# Designing a minibinder against a YjbQ family protein

Target sequence: MSRVGYGRSRRRRRSGSGYNTRVQETLRVRTRKKYEVLDLTREVAAVVGRARVGEGLCTVFVRHATAAIVINENADAGVRADIVAALDKLFPEGVWEHDRVDDNGAAHLKAAFLGPSESVPVRDGRLALGTWQGIALVECDGPREREVLVDVRA

Starting binder: DDDDDDDVEEIDEWLEELEEMLAQLKQRLSFKISVLKYARENGDASEDQIRFVIAAIARARRNIRQIEMLMMALRRRRDDNDDDDDDQ

The two are predicted to dock like this:
Amino acid sequence: MSRVGYGRSRRRRRSGSGYNTRVQETLRVRTRKKYEVLDLTREVAAVVGRARVGEGLCTVFVRHATAAIVINENADAGVRADIVAALDKLFPEGVWEHDRVDDNGAAHLKAAFLGPSESVPVRDGRLALGTWQGIALVECDGPREREVLVDVRA
Amino acid sequence: DDDDDDDVEEIDEWLEELEEMLAQLKQRLSFKISVLKYARENGDASEDQIRFVIAAIARARRNIRQIEMLMMALRRRRDDNDDDDDDQ
């Protein structure tokens, strides 16, 4: 079971109209497997709620080269397993030039393919996700502690 | 009047950050397109793998369009604030 904690770094700036608000928070996420998909939707939504931004943009960024952020269309364990299986088939272990440096070349390619960040509009103070969409951390080289920056800006 | 200048500066700062983000998103999209070409040419890729990569490309394009639309909206707000500064 993964545990999500966070460290706070908040910068808030306010104009007379309520525009130009920015809130940044760091979530510390402990992963427990080499490959793992962790749903962070609730934690990110909590940051958005505390930001008190009516309309804006929420960016979620993992500050690590071997982990990624995705918007997935389901929280289903089978789909999470399918993501890992697809990445393994696309980026097999042990055949990459980076393996000469850190022996984890596949993890770097998987993370680079998925990307380190996703951005979601904020509407009416909430993440504008579709009904089945969630925000997930994809661990490609675990177990590790990962820092996920949540940036909310209006 | 000073509030209008601050708003323009903050909009310009955000636009710069979005331009950097957009450049990175476009580089990652290019990488995804290369992965698709490799998967098609390799012959080992399954139809499901090809669909997975195509879906990832489509999502990347939608994200890029979203950022571009936000940038256009911010530019309009920037221009409106400049016009207000010129008003006597």

The site includes a hydrophobic patch around the target's Leu90 and Phe113, strands carrying Glu118 to Pro121, and a basic area at Arg22 and Arg153. The 88-residue binder meets it with two helices. All structures and binding outcomes here are computer predictions, not measurements.

Each candidate is compared with the parent sequence, the best design so far.

## Phe31Met + Lys32Ile

Problem: What follows from changing these neighbors in binder helix 1?

Solution: Computed binding drops sharply. In the parent, Phe31 rests against the target's Ala112 and Phe113, while Lys32 lies along Phe113 and hydrogen-bonds to its backbone. The candidate has no reliable placement. Losing the ring, the hydrogen-bond donor or both may be responsible.

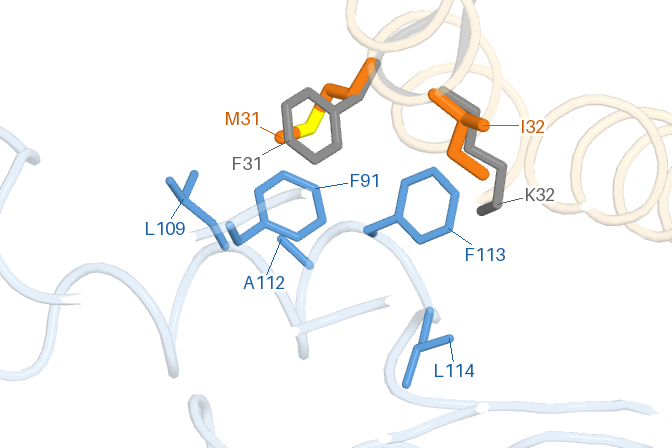
Phe31Met + Lys32Ile overlaid on the parent's pose near target Ala112 and Phe113, with old side chains gray, new ones orange and target residues blue. Dashes in these pictures mark polar contacts in a single prediction; the description keeps to bonds found in a majority of the models.

## Glu17Arg + Arg59Met

Problem: How does one change in each helix fare?

Solution: It ranks far worse, with no trustworthy pose. Binder Glu17 forms salt bridges with target Arg22 and Arg153, which would probably repel an arginine. Binder Arg59 only grazes target Ile71, and its share is unknown.

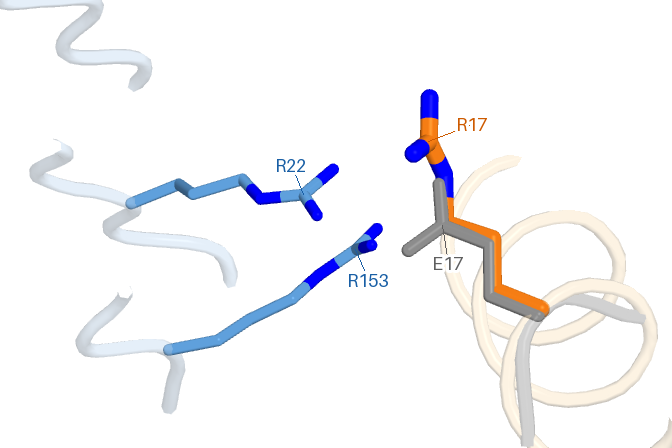
Glu17Arg overlaid on the parent's pose beside target Arg22 and Arg153.

## Arg59Phe + Asn63Thr

Problem: What do these changes in helix 2 do?

Solution: They are predicted to impair binding severely, and the model cannot place the binder with confidence. In the parent, Arg59 just reaches target Ile71, and Asn63 brushes Glu118 and Ser119. Such faint contacts do not explain the loss.

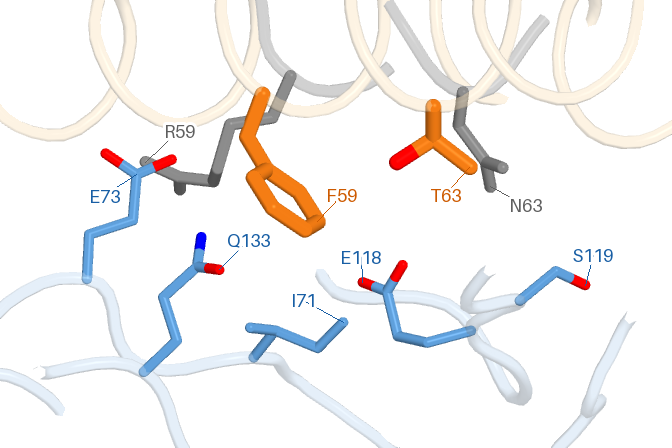
Arg59Phe + Asn63Thr near target Ile71, Glu118 and Ser119.

## Glu17Asp + Arg28Gln

Problem: What happens with shorter side chains at these helix 1 positions?

Solution: Computed binding goes far down, leaving the pose uncertain. Aspartate keeps the charge of Glu17 but may not reach target Arg22 and Arg153. Glutamine may likewise cover target Pro116 less well than Arg28 does.

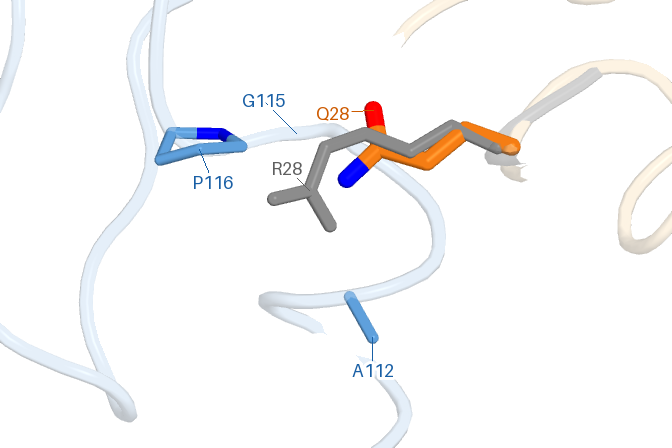
Arg28Gln overlaid on the parent's pose near target Gly115 and Pro116.

## Arg28Glu + Gln66Lys

Problem: How does the model respond to altered charges on both helices?

Solution: It finds binding much less likely and gives no dependable pose. Binder Arg28 and Gln66 lie against target Pro116 and Pro121 respectively. Either new charge could disturb that fit.

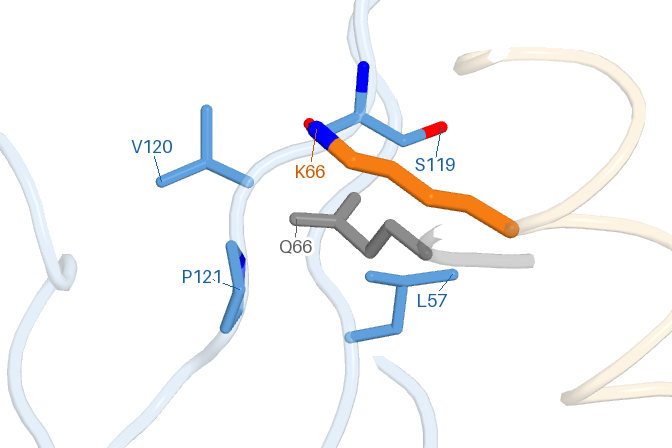
Gln66Lys near target Ser119 and Pro121.

## Phe31Met + Gln49Glu

Problem: What does methionine at 31 do alongside a helix 2 change?

Solution: This candidate ranks far worse and lacks a credible pose. Binder Gln49 touches target Lys89, where glutamate might seem complementary. Suspicion therefore falls on removing Phe31's ring from target Ala112 and Phe113, though neither change is tested alone.

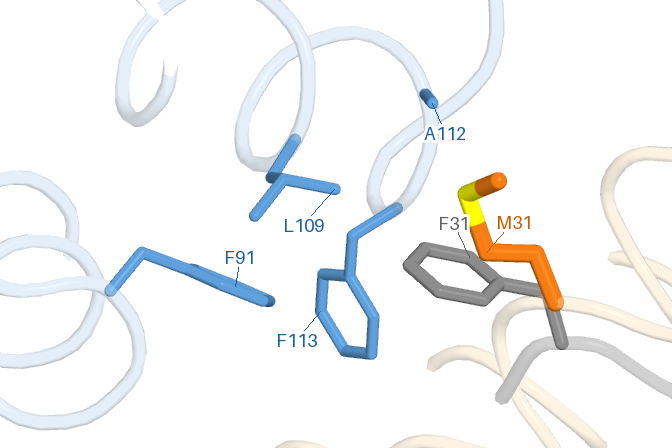
Phe31Met near target Ala112 and Phe113.

## Glu10Gln + Phe52Leu

Problem: What comes of an amide in helix 1 and a leucine in helix 2?

Solution: Computed binding falls steeply, and placement becomes unreliable. Binder Glu10 has a salt bridge to target Arg13 and a hydrogen bond to Asn20; glutamine cannot form the former. Binder Phe52 nestles among target Ala86, Leu87, Leu90 and Phe113, a space leucine may underfill.

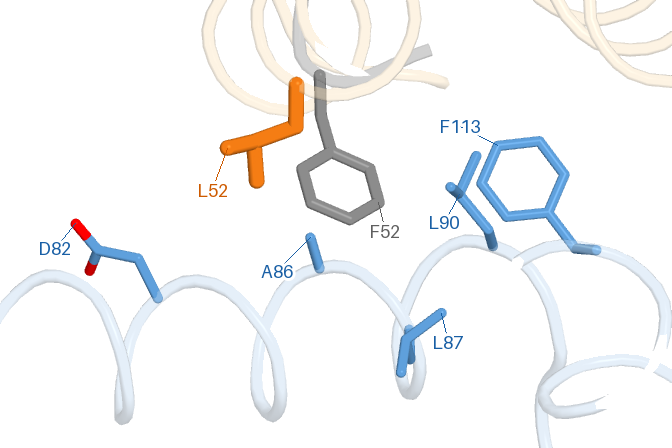
Phe52Leu among target Ala86, Leu87, Leu90 and Phe113.

## Glu10Asp + Arg59His

Problem: How do a shorter acid in helix 1 and histidine in helix 2 fare?

Solution: Computed binding goes up, and this becomes the parent sequence. Binder Asp10 gives up target Arg13, stays against Asn20 and makes a backbone hydrogen bond with Arg153. Where Arg59 only skimmed target Ile71, His59 sits against Ile71 and Glu118 and hydrogen-bonds to Glu118. A compact polar ring plausibly suits this mixed surface, but the credit cannot be divided.

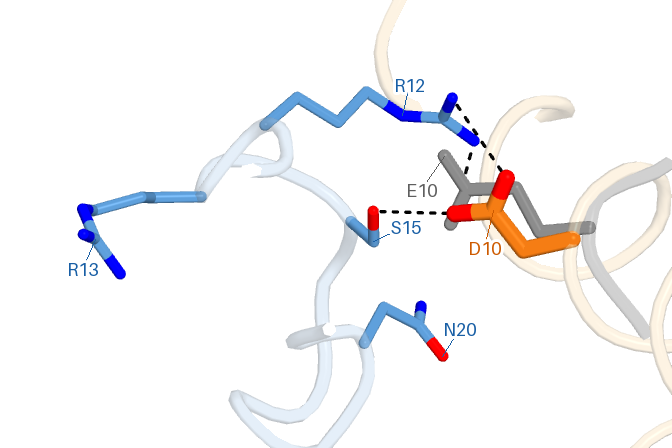
Glu10Asp near target Arg13 and Asn20.

## Asp7Tyr + Lys32Gln

Problem: What is the effect of removing two charges from helix 1?

Solution: The candidate ranks much worse. Asp7 hydrogen-bonds to target Asn20, whereas Tyr7 leans on Arg13. Gln32 keeps lysine's contacts with target Phe113. The pose shifts, moving binder Arg28 from target Pro116 to Leu114 and Gly115, with a hydrogen bond to Leu114's backbone. These new contacts apparently do not compensate.

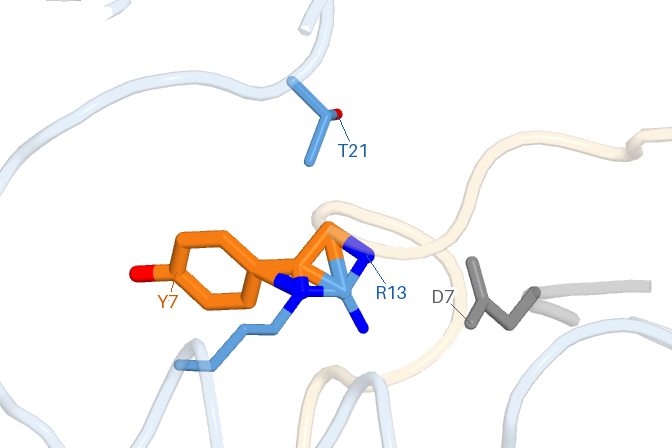
Asp7Tyr near target Arg13 and Thr21, with the old binder overlaid on the new pose.

## Asp10Glu + Met21Ile

Problem: What if glutamate returns to helix 1, together with an isoleucine?

Solution: Binding is far less likely, by the model. Glu10 hydrogen-bonds to target Asn20 but lacks Asp10's bond with Arg153. Ile21 loses methionine's light touch on target Thr59 and Ser119. Binder Glu13's salt bridge to Arg153 also disappears, so a looser hold on that arginine may matter.

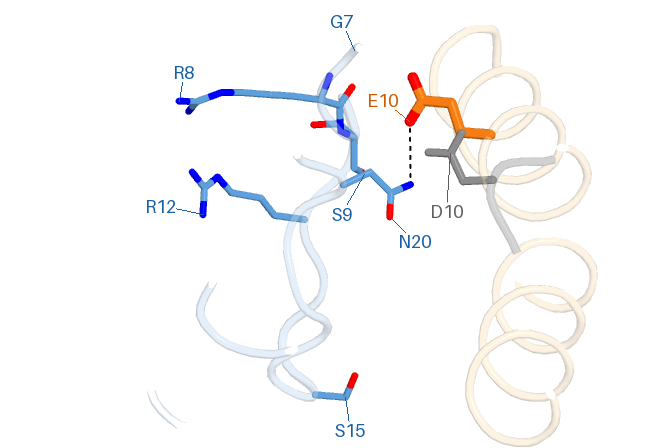
Asp10Glu near target Ser15 and Asn20.

## Asp3Asn + Phe31Leu

Problem: How does this pair in helix 1 compare?

Solution: It ranks far below the parent, with no convincing pose. Binder Asp3 has no lasting target contact, so the likelier cause is replacing Phe31. Leucine, like methionine, lacks its flat face for target Ala112 and Phe113.

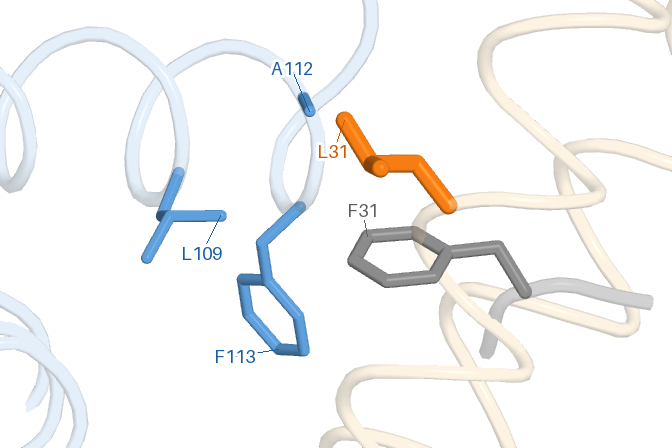
Phe31Leu near target Ala112 and Phe113.

## Lys32Gln + Arg77Val

Problem: What happens when each helix loses a positive charge?

Solution: Computed binding goes down heavily. Gln32 again preserves the contacts with target Phe113, and binder Arg28 gains one with Gly115. Val77, however, loses arginine's contact with target Tyr19. That loss may count, as may lysine's missing charge or length.

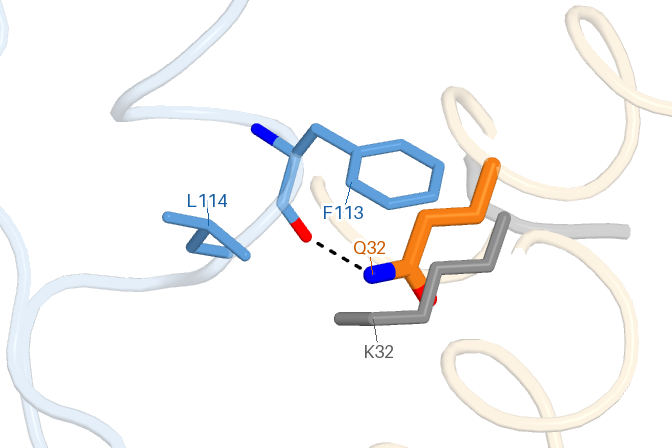
Lys32Gln beside target Phe113 and Leu114.

## Glu13Asp + Asn63Gln

Problem: What follows from a shorter acid in helix 1 and a longer amide in helix 2?

Solution: The pair is predicted to improve binding and becomes the parent sequence. Asp13 retains the salt bridge to target Arg153. Gln63 hydrogen-bonds to the backbone of target Ser119, which Asn63 scarcely reached. The extra length may help, although the changes are not separated.

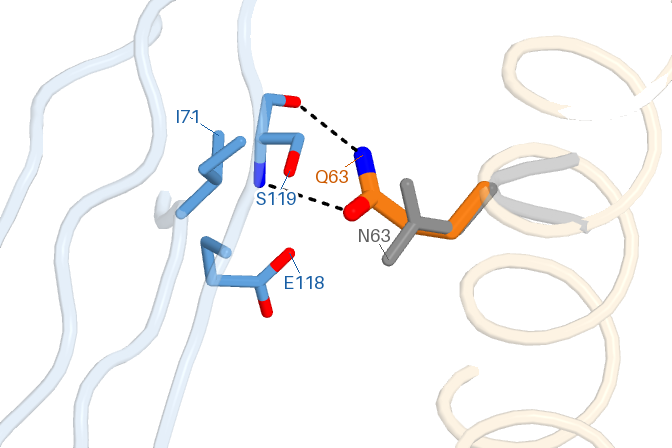
Asn63Gln near target Glu118 and Ser119.

## Asp13Phe + His59Leu

Problem: What does a hydrophobic replacement in each helix do?

Solution: The ranking is far worse, and the pose is unresolved. Phenylalanine cannot make Asp13's salt bridge to target Arg153. Leucine might suit target Ile71 but cannot reproduce His59's hydrogen bond to Glu118. Either loss could be decisive.

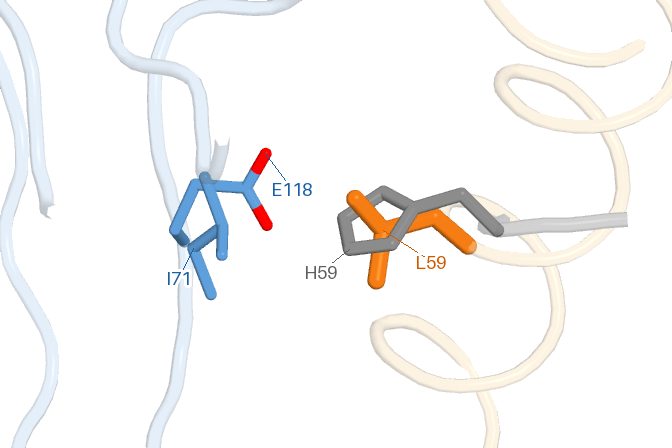
His59Leu beside target Ile71 and Glu118.

## Asp7Asn + Val35His

Problem: How do these changes toward opposite ends of helix 1 fare?

Solution: The model rates binding much less likely and finds no secure placement. Binder Asp7 now only brushes target Ser15, while Val35 fits against Phe91 and Phe113. A larger, polar histidine probably suits that hydrophobic spot poorly.

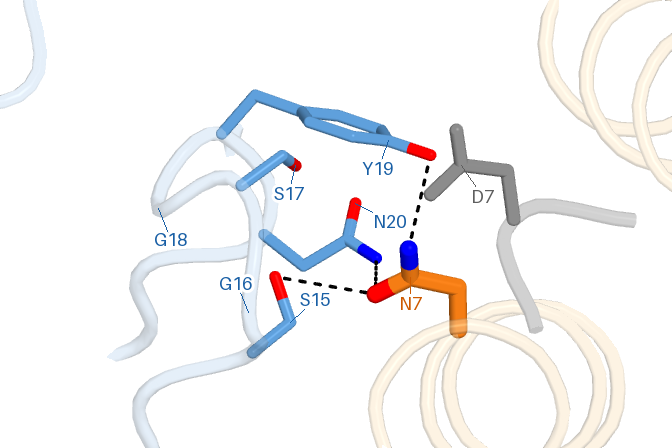
Asp7Asn near target Ser15 and Asn20.

## Asp6Gln + Asp7Glu

Problem: What do longer side chains early in helix 1 do?

Solution: Computed binding is essentially unchanged, so the parent stays. Neither aspartate nor glutamine at binder position 6 holds a target contact. Position 7 merely trades a glancing touch on target Ser15 for one on Tyr19.

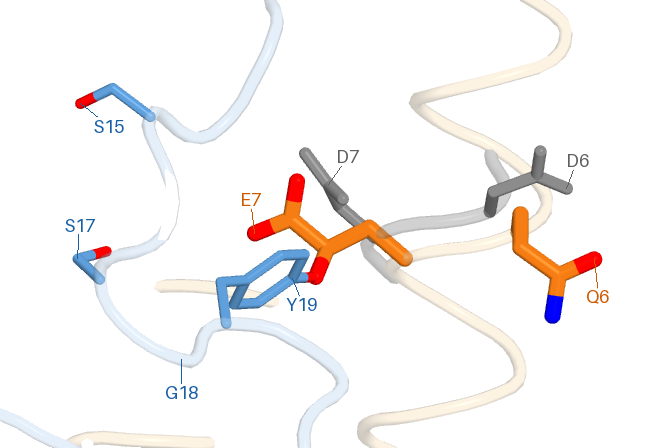
Asp6Gln + Asp7Glu near target Ser15 and Tyr19.

## The final design

The best design carries Glu10Asp + Glu13Asp + Arg59His + Asn63Gln. It ranks far better than the start, with a confidently predicted interface.

Final binder: DDDDDDDVEDIDDWLEELEEMLAQLKQRLSFKISVLKYARENGDASEDQIRFVIAAIAHARRQIRQIEMLMMALRRRRDDNDDDDDDQ

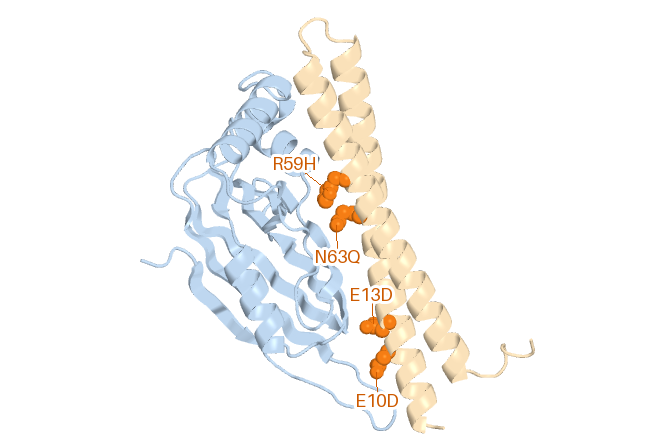
The final complex, with the target pale blue, the binder pale orange and side chains differing from the start as orange spheres.

## What this target wants

The predictions favor a hydrophobic cluster around target Phe113: aromatic Phe31 and Phe52, with smaller Val35, Val53 and Ala56. Long, basic Arg28 and Lys32 flank it. Elsewhere, binder Trp14 covers target Arg153 and Ala154, Leu70 meets Leu57, and Gln49 meets Lys89.

They also favor acids on helix 1: Asp10 by target Asn20, Asp13 at Arg153, and the longer Glu17 bridging Arg22 and Arg153. On helix 2, they favor hydrogen-bonding side chains, with His59 at target Glu118 and Gln63 and Gln66 at the Ser119 backbone.

Because every candidate pairs two changes, individual preferences remain inferences. The predictions argue against removing the phenylalanine rings, putting histidine at 35, replacing Arg28 or Lys32, losing the acid at 13, shortening or reversing the one at 17, and making position 59 purely hydrophobic.